Antibody recognition of a HicA family toxin

The target is a HicA family toxin from a type II toxin-antitoxin system, and the sequence used here may represent a single domain. The binder is an antibody Fv.

Target sequence: MSTLTIDAGELTAAEIIDALEDGQRVVVRLEMLGGVHEVTLRHDGTTYYCDTPTTLHKHDSADEMRTCIERMGYGRD

Starting design: VH: QITLKESGPTLVKPTQTLTLTCTVSGFSLTDYSVHWIRQPPGKALEWLGVIYDDDKIKYNAAFMSRLTITKDNSKNQVVLTMNNMDPVDTATYYCARQDFHSHPIAYWGQGTLVTVSS VL: DIQMTQSPSSLSASVGDRVTITCKASQDIKIWLAWYQQKPGKAPKLLIYDASSRQTGVPDRFSGSGYGTDFTFTISSLQPEDIATYFCQQYRPPEGTFGQGTKLEIK

In silico complex, binder last:
Amino acid sequence: MSTLTIDAGELTAAEIIDALEDGQRVVVRLEMLGGVHEVTLRHDGTTYYCDTPTTLHKHDSADEMRTCIERMGYGRD
Amino acid sequence: QITLKESGPTLVKPTQTLTLTCTVSGFSLTDYSVHWIRQPPGKALEWLGVIYDDDKIKYNAAFMSRLTITKDNSKNQVVLTMNNMDPVDTATYYCARQDFHSHPIAYWGQGTLVTVSS
Amino acid sequence: DIQMTQSPSSLSASVGDRVTITCKASQDIKIWLAWYQQKPGKAPKLLIYDASSRQTGVPDRFSGSGYGTDFTFTISSLQPEDIATYFCQQYRPPEGTFGQGTKLEIK
Repeated sequence: MSTLTIDAGELTAAEIIDALEDGQRVVVRLEMLGGVHEVTLRHDGTTYYCDTPTTLHKHDSADEMRTCIERMGYGRD
Repeated sequence: QITLKESGPTLVKPTQTLTLTCTVSGFSLTDYSVHWIRQPPGKALEWLGVIYDDDKIKYNAAFMSRLTITKDNSKNQVVLTMNNMDPVDTATYYCARQDFHSHPIAYWGQGTLVTVSS
Repeated sequence: DIQMTQSPSSLSASVGDRVTITCKASQDIKIWLAWYQQKPGKAPKLLIYDASSRQTGVPDRFSGSGYGTDFTFTISSLQPEDIATYFCQQYRPPEGTFGQGTKLEIK
């Protein structure tokens, strides 16, 4: 499994989903007031995961994952 | 136990330089950022700046010409220096730390009131 | 930088009332907004982070919602100890911006 590291907004939500469905793990770097926030996005063939420093979020569909990526600001607007 | 405590003068004359020291306990300055925030009496909080765990610094653009933030990781101290104080700079000054993983500010010092007057 | 506009500036309500306070951001801040409570002479206390997540130890009557530019803070049943000033802070850009606050009083 390869890892793709991006800055938030570097890829669209669609491009991120494509990478996940190709079997890549995507690490998103998000610069926040308190420093760099890193989130790991992955897909195990069934479930999409958003692994934040505090919480693991699970999504059952690409549409739900796309919504999460967009609402959290991981993707390019 | 996570604590932050501000210390320094409580009265400063106009044009003088303010130096405040934030002494921290219960965490390492190499692991967490420390913010400076102030609150003029009866007014909104104003974010002044942050010094990160890796020693990078960001300042609020409105204050950056007058602000310097430094730290000494081994002494658990973060220092705010603000030049050319004016009566409008009268405020309670806080140092503060974010919660885990760069979340918003959750741990605040008790604050120190700095009065700027003749 | 991002302006945060909070309303109302003051509010008077009775014990048991539902209280709603809003913050509007001048730019899209996604979910990156926190709500604080500040009692006179005290440092602010974080209640809600990431728009809707309740900080540990914060009672269930406090909640937040919203994303983008429109955010709401709610106290479901006002208690006497909730007398305070409440304000939001955005933290998406490197600089944090605070709302001007809502002073809450009990009738």

Residues are numbered sequentially along each chain, not by an antibody scheme. The site on the target has two main parts. One runs from L30 to H37, where two strands flank a loop formed by L33 and G34. The other comprises helical E70, R71 and M72 and the loop residues that follow.

In the starting design, heavy-chain H35, W47 and Y52 and light-chain Y91 gather around target L33 and its neighbors. Light-chain K30, I31 and W32 meet target M72. All structures and binding outcomes here come from computation, not measurement. Each variant is compared with the working design, the best so far, which at first is the starting design.

For this binder, I to E at light-chain position 31 is predicted to hinder binding. The isoleucine rests against target M72, while the variant has no reliably modelled pose. A carboxylate is probably a poor partner for the nonpolar methionine side chain.

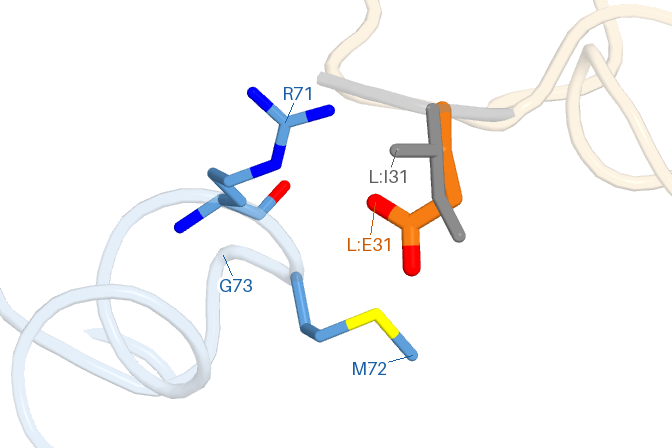
I to E at light-chain position 31 is overlaid on the earlier pose near target R71, M72 and G73, with the old side chain gray, the new one orange and target residues blue. Each close-up shows one of several predicted models, with close polar atoms joined by dashes; a bond that most other predictions lack is treated as absent in the text.

K to N at light-chain position 30 yields a binder expected to grip the target less firmly. Lysine lies along target M72 and G73 and forms a salt bridge with D77. The variant's placement is uncertain, but the shorter, neutral asparagine seems unlikely to replace either interaction.

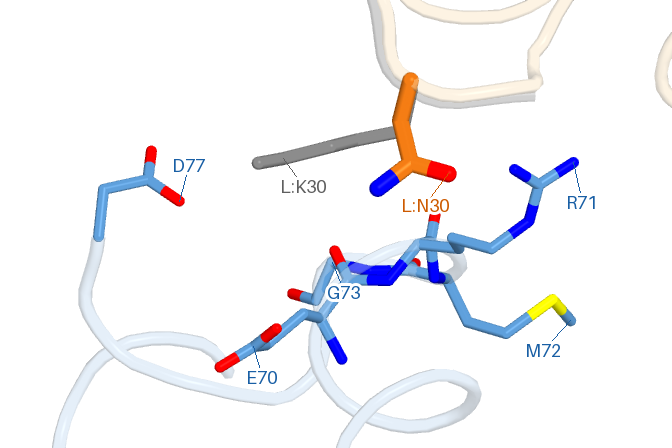
K to N at light-chain position 30 is overlaid on the earlier pose near target M72, G73 and D77.

Following S to F at heavy-chain position 33, the modelled complex is less stable. Serine makes a hydrogen bond to the backbone of target G34. A phenyl ring cannot supply that bond and may crowd the loop, although no dependable structure is available to show this.

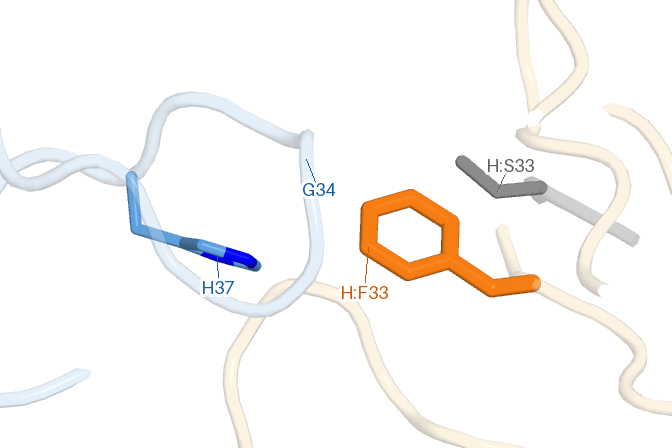
S to F at heavy-chain position 33 is shown with target G34 and H37.

Changing S to D at heavy-chain position 102 is expected to make binding weaker. Serine only grazes target M32, G34, G35 and V36, and the variant cannot be placed with confidence. One possible cost is stripping water from a charge beside these uncharged residues.

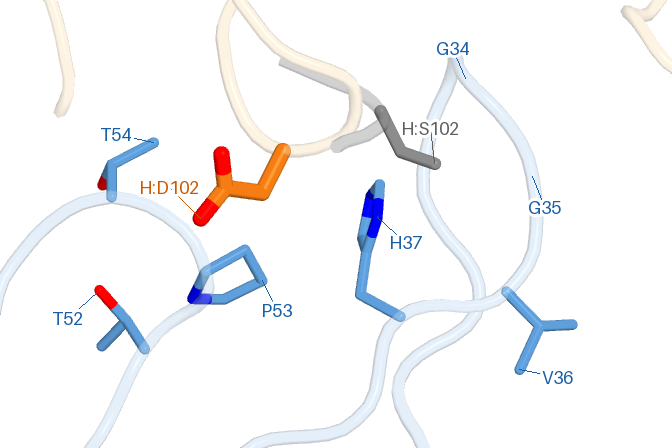
S to D at heavy-chain position 102 is shown with target G34 to H37 and T52 to T54.

For Q to G at heavy-chain position 98, the prediction is worse binding. Glutamine makes only marginal contact with target G34, and the variant's pose is unresolved, so the contacts do not explain the result. Glycine may loosen the base of the third heavy-chain binding loop.

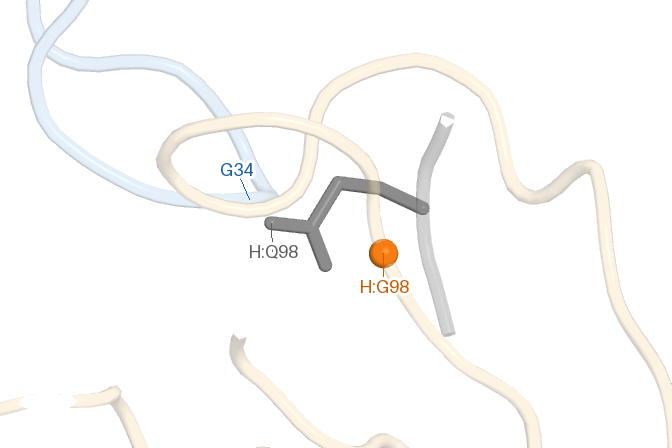
Q to G at heavy-chain position 98 is overlaid on the earlier pose near target G34.

K to V at heavy-chain position 58 is computed to hinder binding. The lysine has no consistent partner on the target, and the variant gives no trustworthy pose. No particular lost contact accounts for the decline.

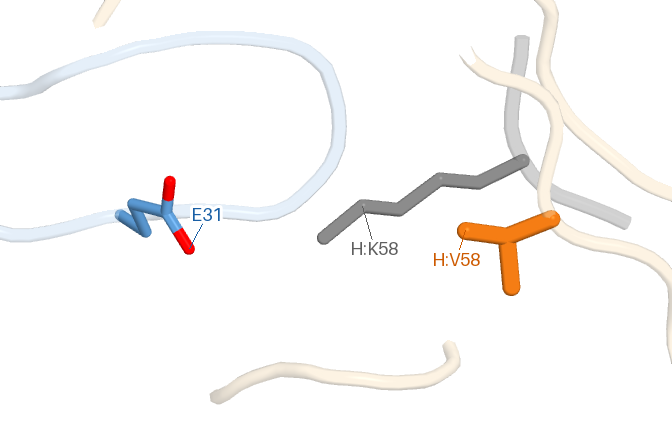
K to V at heavy-chain position 58 is shown with target E31.

Q to N at heavy-chain position 98 yields a binder predicted to grip more firmly than the working design. Both residues merely brush target G34, so the contacts leave the gain unexplained. Taken with the glycine variant, the result suggests that an amide is useful here and fits better on a shorter side chain. This variant becomes the working design.

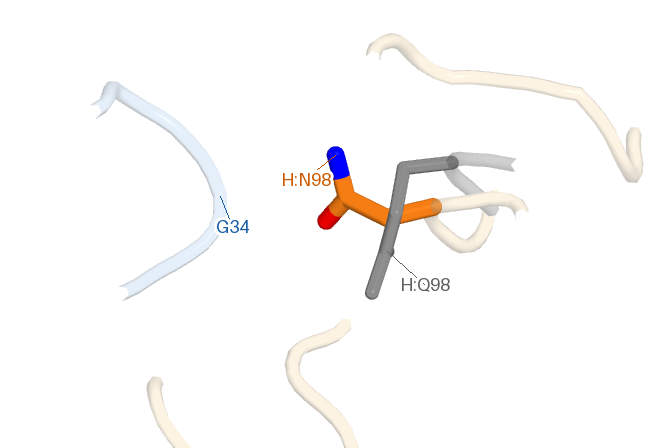
Q to N at heavy-chain position 98 is shown with target G34.

After K to Y at light-chain position 30, the complex is predicted to be more stable. Tyrosine keeps the packing against target M72 and G73, extends it to R71, and replaces the salt bridge to D77 with a hydrogen bond. The broad ring appears to gain more by covering the end of the helix than it gives up in charge pairing. The substitution is carried forward.

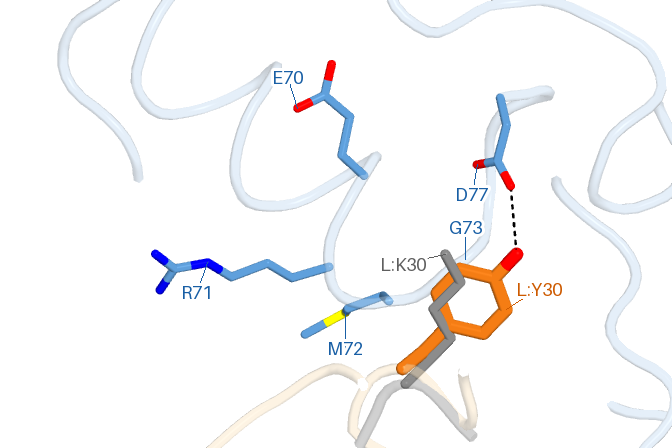
K to Y at light-chain position 30 is shown with target R71, M72, G73 and D77.

Introducing S to H at heavy-chain position 33 is expected to weaken binding. Histidine preserves the hydrogen bond to the backbone of target G34 and also presses against that residue, but heavy-chain Y52 loses its own packing there. As with phenylalanine, a ring may be too bulky for this position, so serine stays.

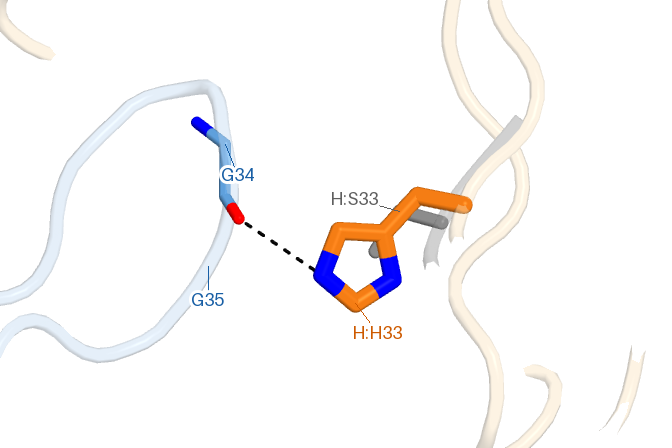
S to H at heavy-chain position 33 is shown with target G34 and G35.

For W to Q at light-chain position 32, predicted binding is far worse. Tryptophan spans both parts of the site, contacting target L30, M32 and M72 while hydrogen bonding to the M72 backbone. No reliable pose emerges for the variant. Glutamine can donate a hydrogen bond, but it lacks the wide nonpolar face that probably makes tryptophan so valuable here.

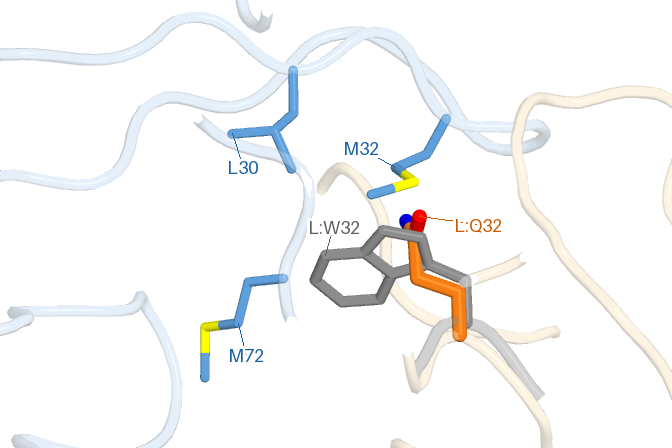
W to Q at light-chain position 32 is overlaid on the earlier pose near target L30, M32 and M72.

Y to I at light-chain position 30 is predicted to hinder binding. Of tyrosine's contacts with target R71, M72, G73 and D77, isoleucine retains only the one with M72. Light-chain Y67 gains a hydrogen bond to the backbone of target R71, but light-chain W32 loses its bond to the backbone of target M72. Nonpolar character alone seems insufficient without the reach of the ring.

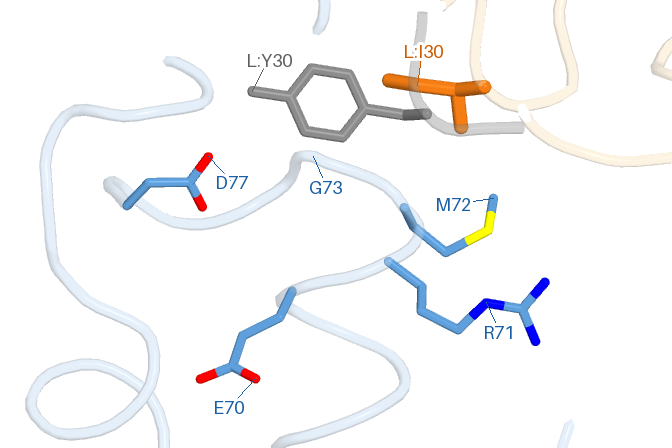
Y to I at light-chain position 30 is shown with target R71, M72, G73 and D77.

Y to G at light-chain position 30 gives a binder with a looser computed grip. Removing the side chain leaves only a faint contact with target R71. This supports the inference that tyrosine contributes through the surface it covers, and the working design keeps it.

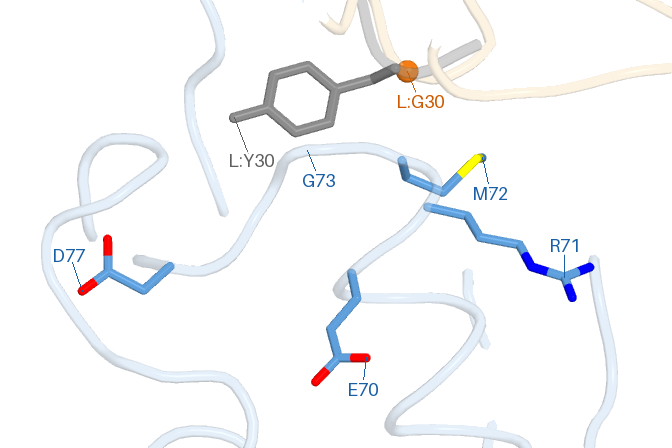
Y to G at light-chain position 30 is shown with target R71, M72, G73 and D77.

Following G to A at light-chain position 96, the modelled complex is less stable. Either residue only skims target L33, and the differences lie nearby. Heavy-chain Y52 gains packing against that leucine, while light-chain Y91 loses both its packing and its backbone hydrogen bond to it. A single added methyl group may be enough to shift the third light-chain binding loop.

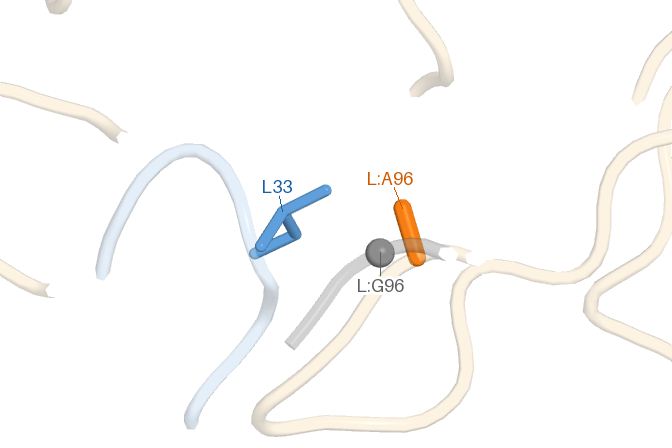
G to A at light-chain position 96 is shown with target L33.

Changing P to G at light-chain position 93 is expected to make binding tighter. Proline sits against target E31 and M32, whereas glycine scarcely reaches L33. However, neighboring light-chain R92 now lies against target L30 and hydrogen bonds to the backbone of target E31. Proline restricts backbone geometry, so its removal plausibly lets the loop settle more favorably. The substitution joins the working design.

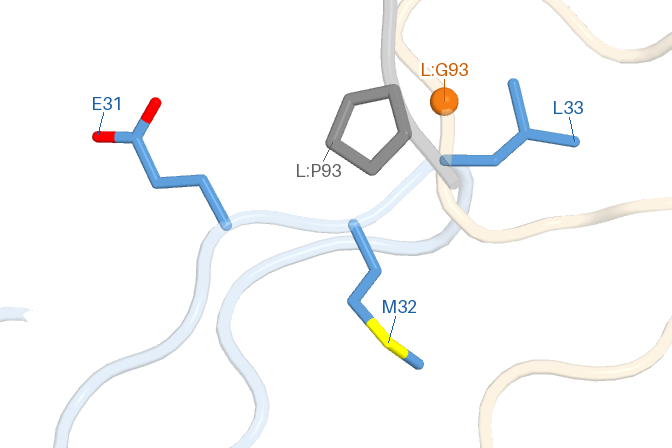
P to G at light-chain position 93 is shown with target E31, M32 and L33.

For Y to K at light-chain position 30, a return to the starting residue, the prediction is far worse binding. The salt bridge to target D77 returns, but packing against R71 disappears, as does a backbone hydrogen bond between light-chain I31 and that arginine. Light-chain R92 also loses both of its new contacts. Target L33 gains packing from heavy-chain I105 and a backbone hydrogen bond with light-chain G93, which apparently do not compensate. Tyrosine no longer bonds to target D77 in the working design, so its advantage probably lies in packing.

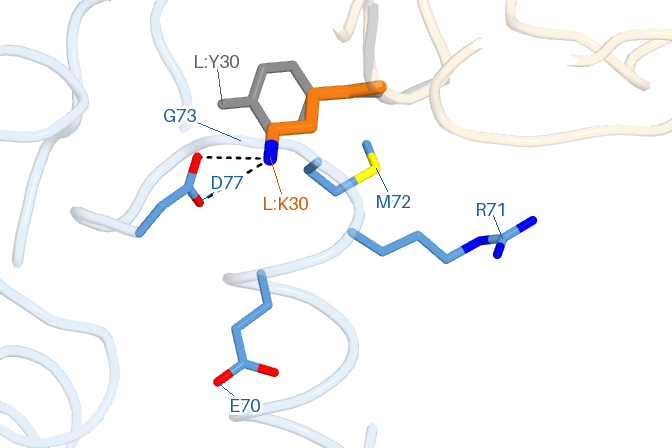
Y to K at light-chain position 30 is shown with target R71, M72, G73 and D77.

G to F at light-chain position 93 is predicted to be roughly neutral for binding. Glycine's slight contact with target L33 becomes a hydrogen bond between backbones. Heavy-chain I105 also meets that leucine, and light-chain P94 meets target E31, yet these additions bring no clear benefit. Since such different residues perform alike, the earlier gain here probably comes from removing proline. The working design keeps glycine.

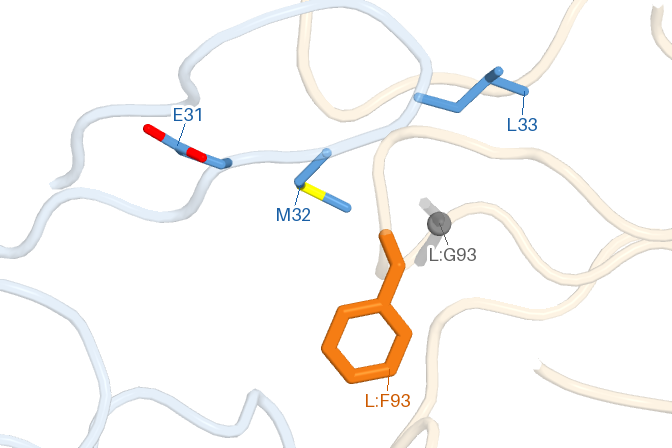
G to F at light-chain position 93 is shown with target E31, M32 and L33.

The best design overall combines Q to N at heavy-chain position 98, K to Y at light-chain position 30 and P to G at light-chain position 93. It is predicted to bind far better than the starting design, and its interface is modelled with confidence.

Final design: VH: QITLKESGPTLVKPTQTLTLTCTVSGFSLTDYSVHWIRQPPGKALEWLGVIYDDDKIKYNAAFMSRLTITKDNSKNQVVLTMNNMDPVDTATYYCARNDFHSHPIAYWGQGTLVTVSS VL: DIQMTQSPSSLSASVGDRVTITCKASQDIYIWLAWYQQKPGKAPKLLIYDASSRQTGVPDRFSGSGYGTDFTFTISSLQPEDIATYFCQQYRGPEGTFGQGTKLEIK

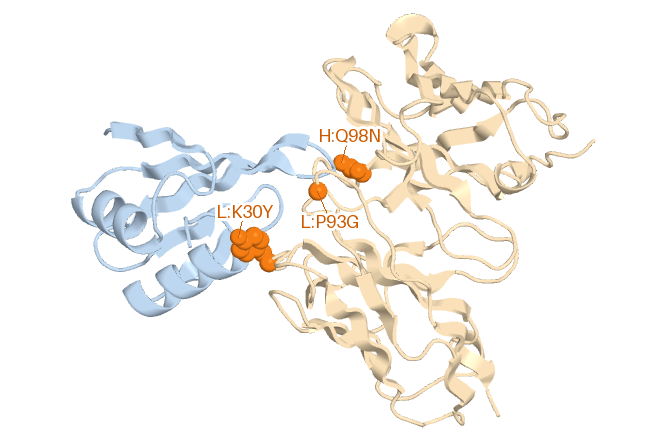
The whole final complex is shown with the target pale blue, the binder pale orange and the side chains that differ from the start as orange spheres.

Against this target, the predictions favor broad aromatic and nonpolar side chains around M72. Light-chain W32 links that methionine to target L30, M32 and H37, and light-chain Y30 covers target R71 through G73. Light-chain I31 adds nonpolar packing and a backbone hydrogen bond to target R71, which light-chain Y67 also contacts.

At the target's L33 and G34 loop, the models favor rings around the leucine and hydrogen bonds to the backbone. Heavy-chain H35, W47 and Y52 and light-chain Y91 supply the rings, although no variant tests them directly. Compact polar residues do best nearby: serine at heavy-chain positions 33 and 102, and asparagine at heavy-chain position 98, which bonds to the backbone of target G34 in the final model. The third light-chain loop fares better with glycine than alanine at position 96, and accepts glycine or phenylalanine at position 93.

The predictions argue against acidic residues at light-chain position 31 and heavy-chain position 102, rings at heavy-chain position 33, proline at light-chain position 93, and giving up either aromatic residue at light-chain positions 30 and 32. They also disfavor glycine at heavy-chain position 98 and valine at heavy-chain position 58, a reminder that a residue with little direct contact is not necessarily free to change.